# Nanobody edits against a DUF4440 domain-containing protein

The target was the DUF4440 domain-containing protein from Ditylenchus destructor.

Target sequence: MPLSQKEVDCLMHGLEEEFRKAFTDRDAKAIAELYHPQATLVFTGVKCDYGREAILKTYQEFMAAAPAPFQIFPELNAEAANGEYLITRGKYTWKDDEKKHYEQVFKKGADGKYLIYHDEFTP

Starting nanobody, numbered sequentially rather than by an antibody scheme: QVQLVETGGGSVQAGDSLTLSCAASERYTFETAVGWYRQVPGKEREPVAALGYIMRYTNYADSVEGRFTISRDNAKNTMYLRMSSLKPEDTAVYYCAAFDEDSTTDGFDYWGQGTQVTVSS

This is the structural model for those sequences.
């Protein structure tokens, strides 16, 4: 059965809060575990990571510089294949800086847990 | 072994400007996250400024924002901390730091020995 828009928005909110907690804790390992083992992480025009090991190293570097908390402004939350995928797109910002684009695709595992499968940010 | 060496410290008057430099012994050392820290005797080392590499952001301690600027020049394998409108409270030993791409631990891996900055009233 396809997910309703309300169900999609609720799931995305929970996934966003889980990521935010790990980010605020500066826990690069916890962040990497939110990604699918074969996930891609793209910083538009800069680099692309494949897999959890590369993603972990990227977040270890990122956390070393003690980044500020971010805000997100979702513009689209959608599902595909009867909830097998969740898709979100919107803007994010550091402090009150210029808003920048993001897009994420989550994939549902056999246990019903969603992991980030594709993640792209405009740095 | 990568070595970081700070230069440019010294004694100045309140309101003066001073620029610290950090040179690395190996090329590409600063093609990563970098930072400046400072320590007053009897207190913990505290972050002053950080500059990302992948995500292009700058983070400053509240006490120095608007007065200090972190930068890097990868062609010269050097990073800088430009300090303006210095206050007696800025008196400390300043350390530069860099992330090791091969690290499996949190935080910065390479540290300089420090340079003293003293700001008189």
């Amino acid at each position: 059965m396809p997910l309703s828009q309300k169900e999609v928005d609720c799931l995305m909110h929970g996934l966003e809060e889980e990521f935010r907690k790990a980010f605020t804790d500066r826990d690069a390992k916890a962040i990497a575990e939110l990604y699918h083992p074969q996930a891609t992480l793209v910083f538009t025009g800069v680099k692309c990571d494949y897999g959890r090991e590369a993603i972990l190293k990227t977040y270890q570097e990122f956390m070393a510089a003690a980044p500020a908390p971010f805000q997100i402004f979702p513009e689209l939350n959608a599902e595909a294949a009867n909830g097998e995928y969740l898709i979100t797109r919107g803007k994010y910002t550091w402090k009150d800086d210029e808003k920048k684009h993001y897009e994420q695709v989550f994939k549902k595992g056999a246990d019903g847990k969603y992991l980030i499968y594709h993640d792209e940010f405009t740095p | 072994q990568v070595q970081l060496v700070e230069t440019g410290g010294g004694s100045v008057q309140a309101g003066d400007s001073l620029t610290l430099s950090c040179a690395a012994s190996e090329r590409y050392t600063f093609e990563t996250a970098v930072g400046w820290y400072r320590q007053v005797p009897g207190k913990e080392r505290e972050p002053v400024a950080a500059l990302g590499y992948i995500m292009r952001y700058t983070n400053y301690a509240d006490s120095v924002e608007g007065r200090f600027t972190i930068s890097r020049d990868n062609a010269k394998n050097t990073m800088y901390l430009r300090m303006s409108s210095l206050k007696p409270e800025d008196t400390a030993v300043y350390y530069c730091a860099a992330f090791d791409e091969d690290s499996t631990t949190d935080g910065f891996d390479y540290w300089g020995q420090g340079t003293q900055v003293t700001v008189s009233s």

All structures and binding effects were computed rather than measured, and they may be mistaken.

## CDR2 at the target helix and nearby strand

Design 1 changed A to T at position 50 and G to M at position 52, both in the binder's CDR2. Predicted binding was improved. Threonine kept alanine's contact with target A65 and added a hydrogen bond to its backbone. Methionine lay against target E61 and F62, where glycine had made no lasting contact. Either addition could have helped, and this design became the parent, the base for further edits.

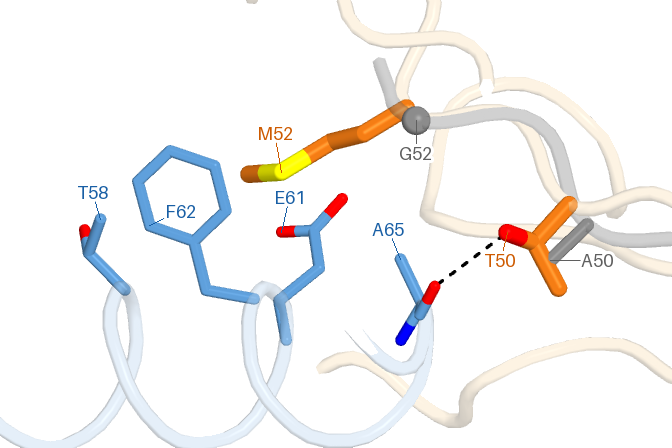
G to M at position 52 and A to T at position 50, with old side chains gray, new ones orange, and target T58, E61, F62 and A65 blue. These views use one predicted model apiece and draw its polar contacts as dashes; the description keeps to bonds found in a majority of the models.

Design 2 changed I to K at position 54 and R to S at position 56, and was expected to reduce affinity. Binder I54 had rested against target V46, which lysine only grazed. Serine lost arginine's light contacts with target T44, G45, V46 and P123. A nonpolar side chain probably suited the valine better than a charged one. The parent was kept.

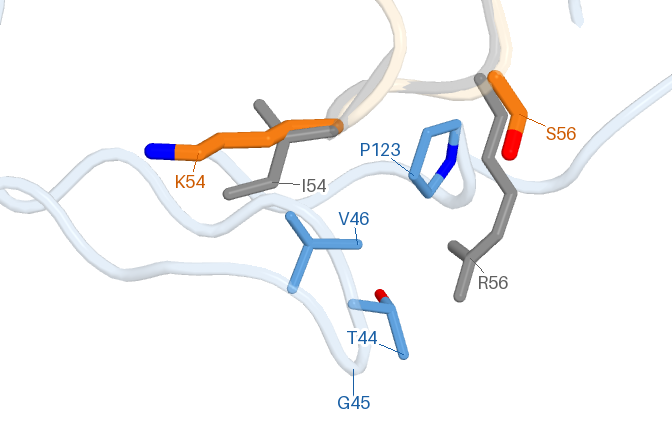
I to K at position 54 and R to S at position 56, near target T44, G45, V46 and P123.

## CDR3 along the target helix

In design 3, F to I at position 99 and G to L at position 107 were predicted to be harmful together. The binder's F99 ring had spanned target Q60, E61 and A64, whereas isoleucine reached only E61. Leucine, like glycine, merely brushed target A64. Binder A33 also lost its backbone hydrogen bond to target E61, and new contacts with target K57 and M63 apparently did not compensate.

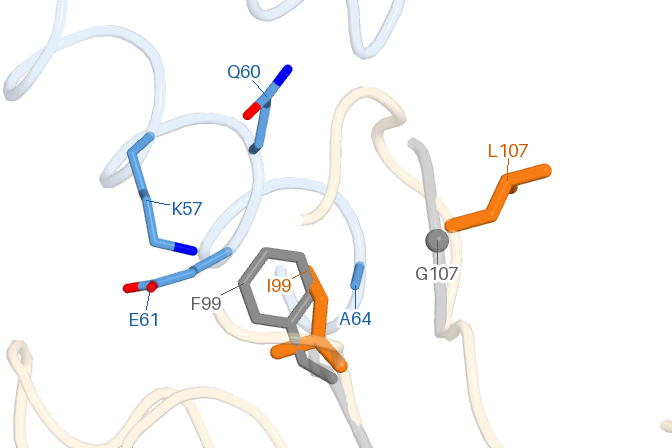
F to I at position 99 and G to L at position 107, beside target Q60, E61 and A64.

Design 4 paired F to M at position 99 with F to Y at position 108. Predicted binding was reduced. Methionine held target Q60 and E61 but not A64, and binder A33 again lost its hydrogen bond. Tyrosine added a hydrogen bond to the target A64 backbone, but losing the broad ring at 99 may have mattered more. Neither edit was kept.

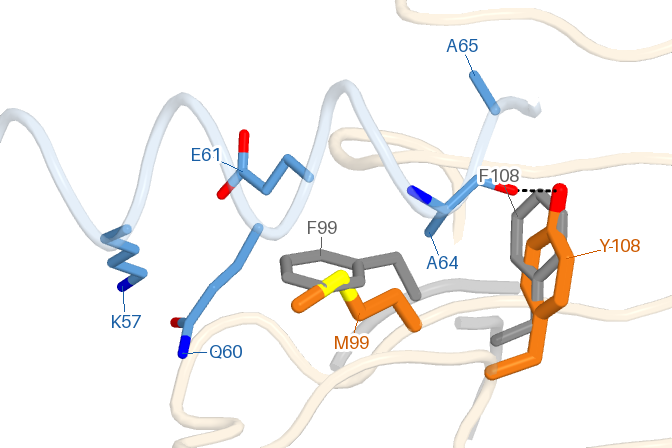
F to M at position 99 and F to Y at position 108, facing target Q60, E61, A64 and A65.

## The helix end and the target's aromatic patch

Design 5, with T to I at position 50 and M to L at position 55, was expected to reduce affinity sharply. Isoleucine still touched target A65 but had no hydroxyl to bond with its backbone. Leucine met target F62, W94 and F121 in place of methionine's contact with F43. Either the missing hydrogen bond or the shifted packing could have been responsible.

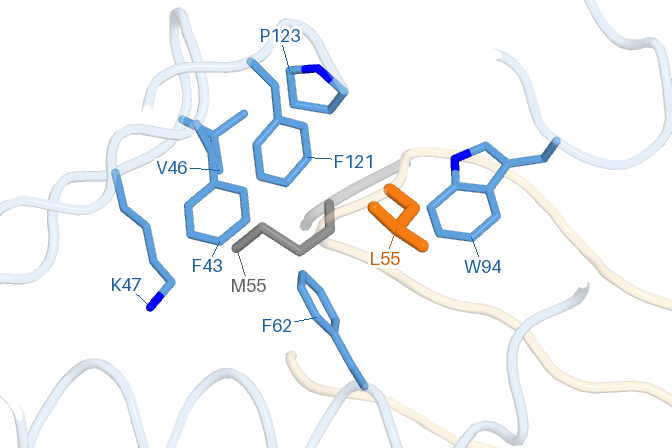
M to L at position 55, among target F43, F62, W94 and F121.

Design 6 changed T to E at position 50 and, in CDR3, S to G at position 103. The pair was predicted to be harmful. Glutamate stayed against target A65 but lost the hydrogen bond, as expected for a carboxylate unable to donate one. Serine had skimmed target Q60, while glycine's backbone bonded to target K57. Binder Y57 also lost hold of target P67 and A68. Design 1 remained the parent.

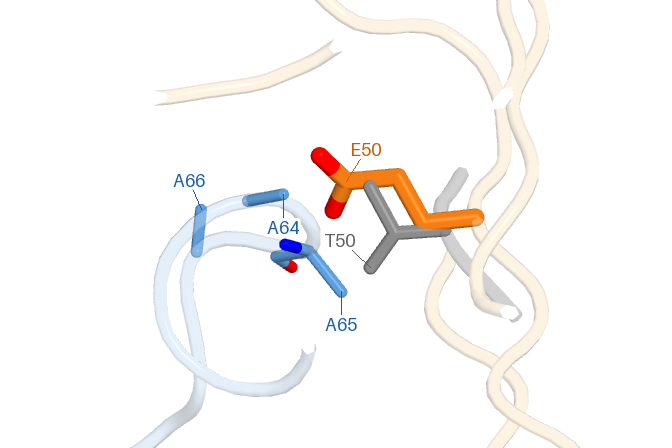
T to E at position 50, beside target A64, A65 and A66.

## Contacts around target Q60, E61 and A64

Design 7 combined T to H at position 32, F to Y at position 99, T to D at position 104 and G to E at position 107. The set was expected to enhance affinity. In CDR1, histidine leaned on target E61 and hydrogen-bonded to it, where threonine had hardly reached. Tyrosine preserved the ring contacts and added a hydrogen bond to the target E61 backbone. Binder position 104 went from a glancing contact with target Q60 to a bond through its own backbone, while 107 stayed marginal. No edit could be credited alone, and all four passed into the new parent.

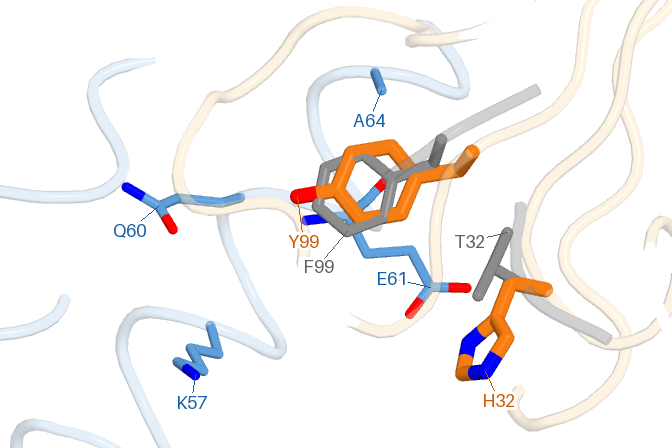
F to Y at position 99 and T to H at position 32, near target K57, Q60, E61 and A64.

Design 8 changed Y to F at position 99 and F to Y at position 108, and predicted binding was reduced. Both rings kept their packing, but a hydrogen bond to the target E61 backbone was traded for one to the A64 backbone. The hydroxyl seemed more useful at binder position 99, although a penalty at 108 was also possible.

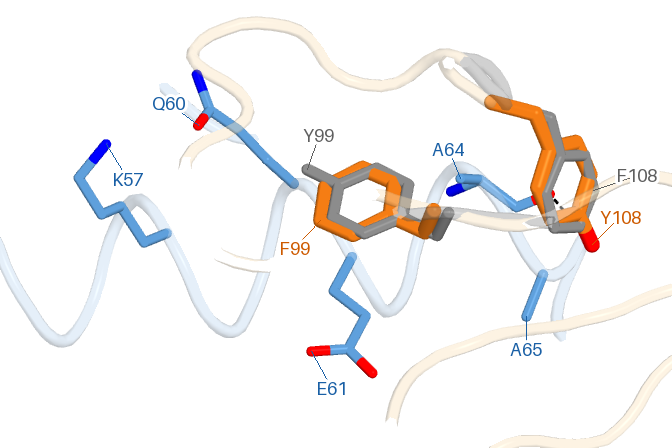
Y to F at position 99 and F to Y at position 108, along target Q60, E61, A64 and A65.

In design 9, N to D at position 59 with Y to Q at position 99 was predicted to be very harmful. In CDR2, asparagine had hydrogen-bonded to target K95 and the A66 backbone while touching A68. Aspartate offered only a salt bridge to K95. Glutamine bonded to the target Q60 backbone and touched E61, but covered less of the helix than tyrosine. The new polar contacts appeared to be poor substitutes.

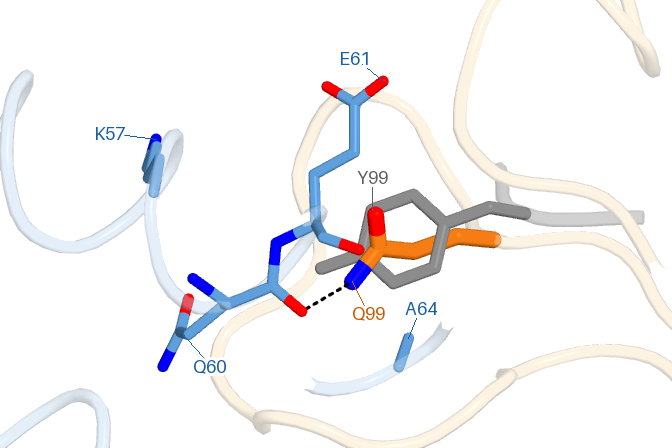
Y to Q at position 99, next to target K57, Q60, E61 and A64.

## The CDRs across the helix and aromatic patch

Design 10 changed M to T at position 55 and F to L at position 108. Predicted binding was essentially unchanged. Threonine retained target F62 but not F121, and leucine took over the ring's contact with target A64. Binder Y57 gained target A68 and D97, while binder H32 lost E61. Smaller side chains seemed tolerable at both edited positions, but design 7 stayed the parent.

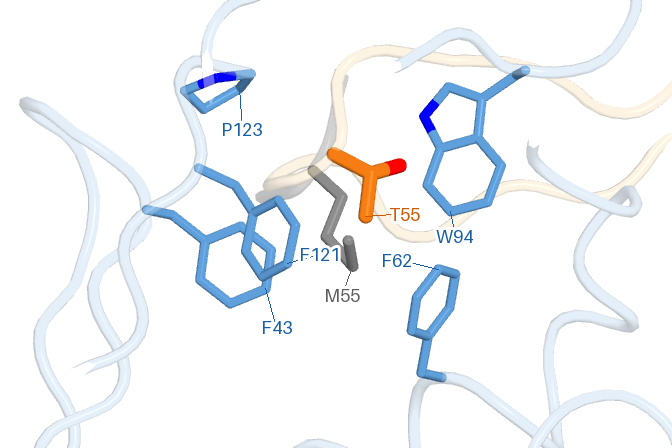
M to T at position 55, with target F43, F62, W94 and F121.

Design 11 changed A to D at position 33 and E to P at position 101, a pair predicted to be helpful. Aspartate kept alanine's packing and backbone hydrogen bond with target E61 and also reached A65, although it brought a negative charge close to E61. Neither residue at 101 made a lasting target contact. Binder M52 shifted from target E61 to P67 and W94, and binder I54 gained target F62. That repacking, or a stiffer CDR3, may have outweighed the repulsion, but the contacts did not settle the cause. This became the parent.

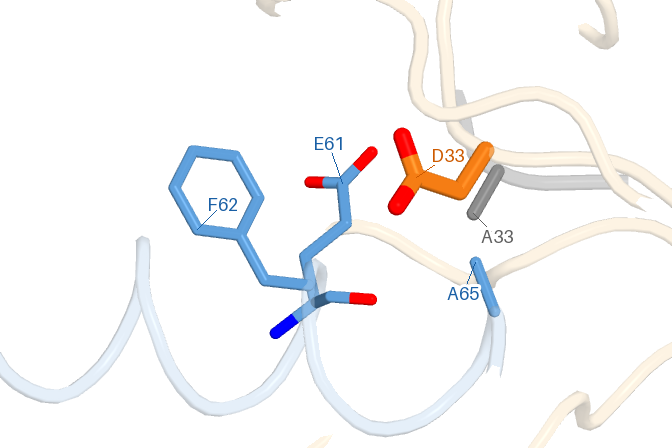
A to D at position 33, beside target E61, F62 and A65.

Design 12 carried D to G at position 33, L to T at position 51, Y to F at position 57 and T to Y at position 105. Predicted binding was greatly reduced. Glycine kept the backbone bond to target E61 but gave up packing against E61 and A65. Binder positions 51 and 105 remained peripheral. Phenylalanine touched more of the target than tyrosine had, yet binder M52 lost target P67 and W94, and binder I54 lost F62. Undoing the parent's packing may have been the cost.

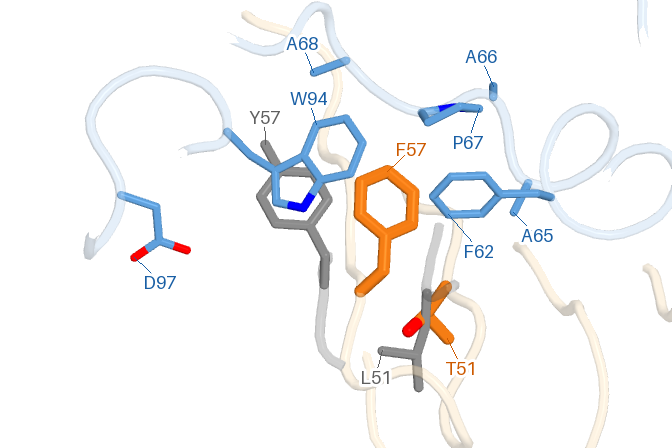
Y to F at position 57 and L to T at position 51, near target F62, A65, P67 and W94.

In design 13, M to L at position 52 and M to F at position 55 were predicted to be harmless, with no clear gain. Leucine kept target F62, P67 and W94 and added A65. Phenylalanine met the same target aromatics as methionine: F43, F62, Y92 and W94. This patch seemed to accept different nonpolar shapes. The edits were not carried forward.

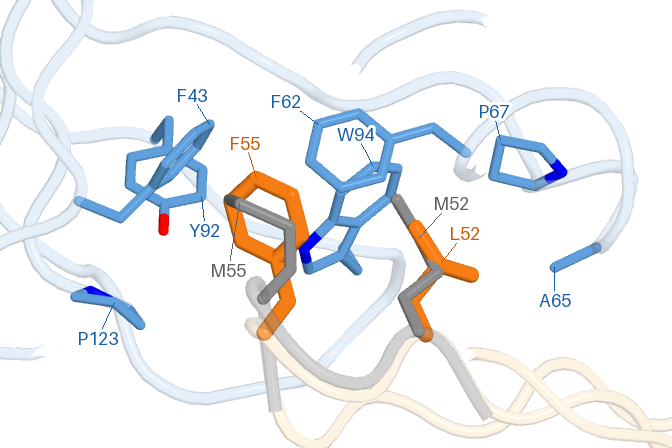
M to F at position 55 and M to L at position 52, among target F43, F62, P67, Y92 and W94.

Design 14 changed Y to R at position 99 and T to S at position 105, and was expected to reduce affinity substantially. Arginine touched target E61 and bonded to its backbone, but lacked tyrosine's contacts with Q60 and A64. Serine, like threonine, only skimmed the helix. Binder D33 and D104 lost their backbone hydrogen bonds as well, suggesting that the ring helped seat neighboring residues.

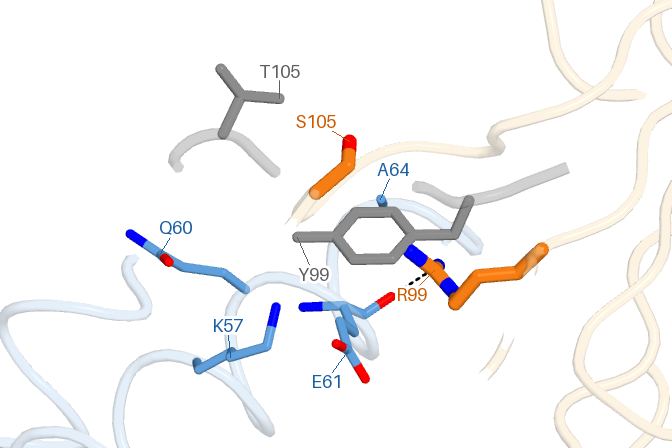
Y to R at position 99 and T to S at position 105, facing target K57, Q60, E61 and A64.

## CDR2 around target W94 and P123

Design 15 combined M to Y at position 55 with T to Y at position 105. It was predicted to be very harmful. In the parent, methionine had nestled among target F43, F62, Y92 and W94, and threonine had grazed Q60. The edited binder could not be placed reliably, so no new contacts explained the result. Since phenylalanine had been tolerated at 55, a ring alone was an unlikely cause. The added hydroxyl or the bulk at 105 remained possibilities.

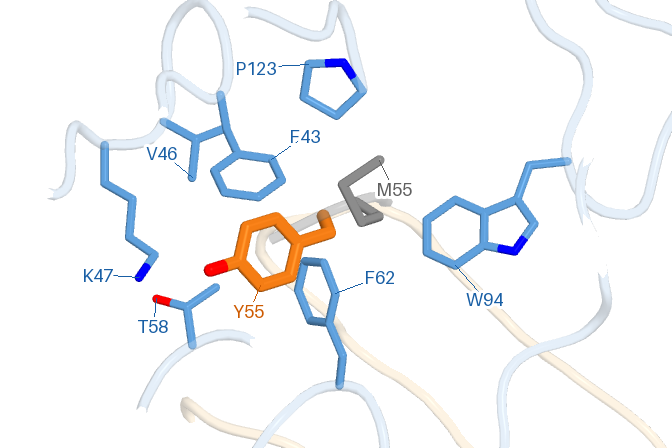
M to Y at position 55, with target F43, F62, W94 and P123.

With R to F at position 56 and Y to K at position 57, design 16 had strongly reduced predicted binding. Arginine had rested against target P123 and tyrosine against target W94. The modelled complex was too uncertain to show what replaced these contacts, so the loss of an aromatic partner for W94 was only a tentative explanation.

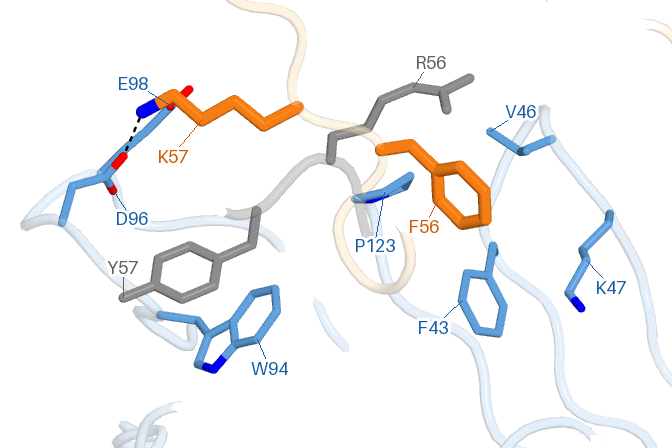
R to F at position 56 and Y to K at position 57, near target F43, W94 and P123.

Design 17 changed T to E at position 50 and Y to D at position 57, and was expected to reduce affinity greatly. Glutamate exchanged threonine's hydrogen bond to the target A65 backbone for one to A66. Aspartate stayed against target W94, hydrogen-bonded to it and formed a salt bridge with target K95. However, binder E65 lost its own bridge to K95, and binder M55 lost target F43. The new charge pair apparently displaced an existing one, and the parent was kept.

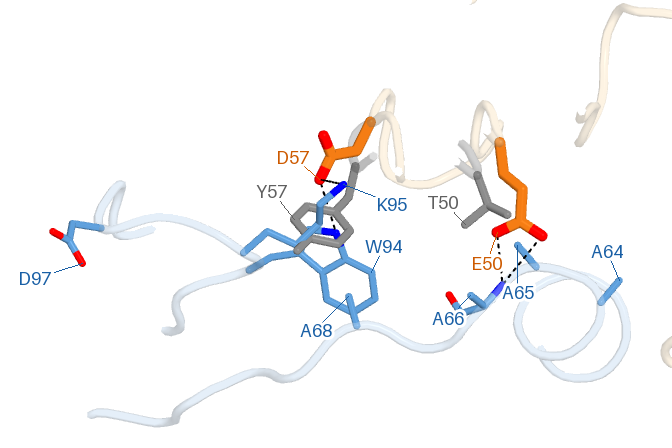
Y to D at position 57 and T to E at position 50, beside target A65, A66, W94 and K95.

## The whole interface

Design 11 was the best overall, with predicted binding greatly improved over the start. It carried the edits of designs 1, 7 and 11, and its interface was modelled with confidence.

Final sequence: QVQLVETGGGSVQAGDSLTLSCAASERYTFEHDVGWYRQVPGKEREPVATLMYIMRYTNYADSVEGRFTISRDNAKNTMYLRMSSLKPEDTAVYYCAAYDPDSDTDEFDYWGQGTQVTVSS

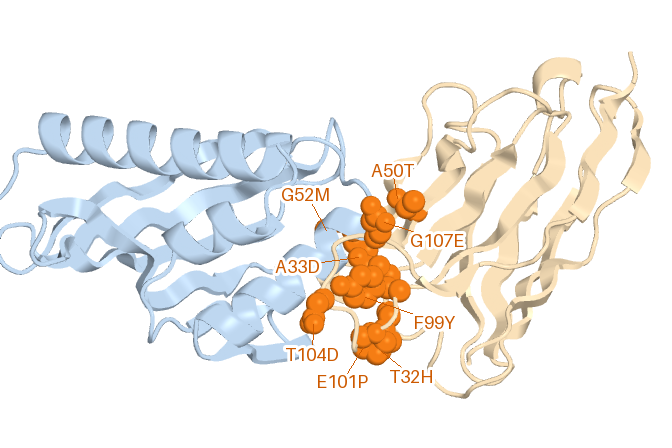
The final complex, with the target pale blue, the binder pale orange and side chains that differ from the start as orange spheres.

Along the target helix, the predictions favored an aromatic ring at binder position 99, preferably tyrosine, across target Q60, E61 and A64. They also favored a small hydrogen-bond donor, threonine, at binder position 50 by target A65. Binder D33, D104, D106 and F108 extended this contact, with D104 forming a salt bridge to target K57. Against the target's aromatic patch of F43, F62, Y92 and W94, they favored nonpolar side chains at binder positions 52, 54 and 55, with some latitude at 52 and 55, and tyrosine at 57. Binder N59 bonded to the target A66 backbone, and the binder's framework residues D62 and E65 paired with target K95.

Because edits always came in groups, these preferences were inferences. The predictions argued against removing the ring at binder position 99, replacing binder T50, or introducing charges at binder positions 54, 57 and 59. They also cast doubt on tyrosine at binder positions 55, 105 and 108. Overall, they favored adding hydrogen bonds while preserving packing, rather than giving up established contacts for a new polar one.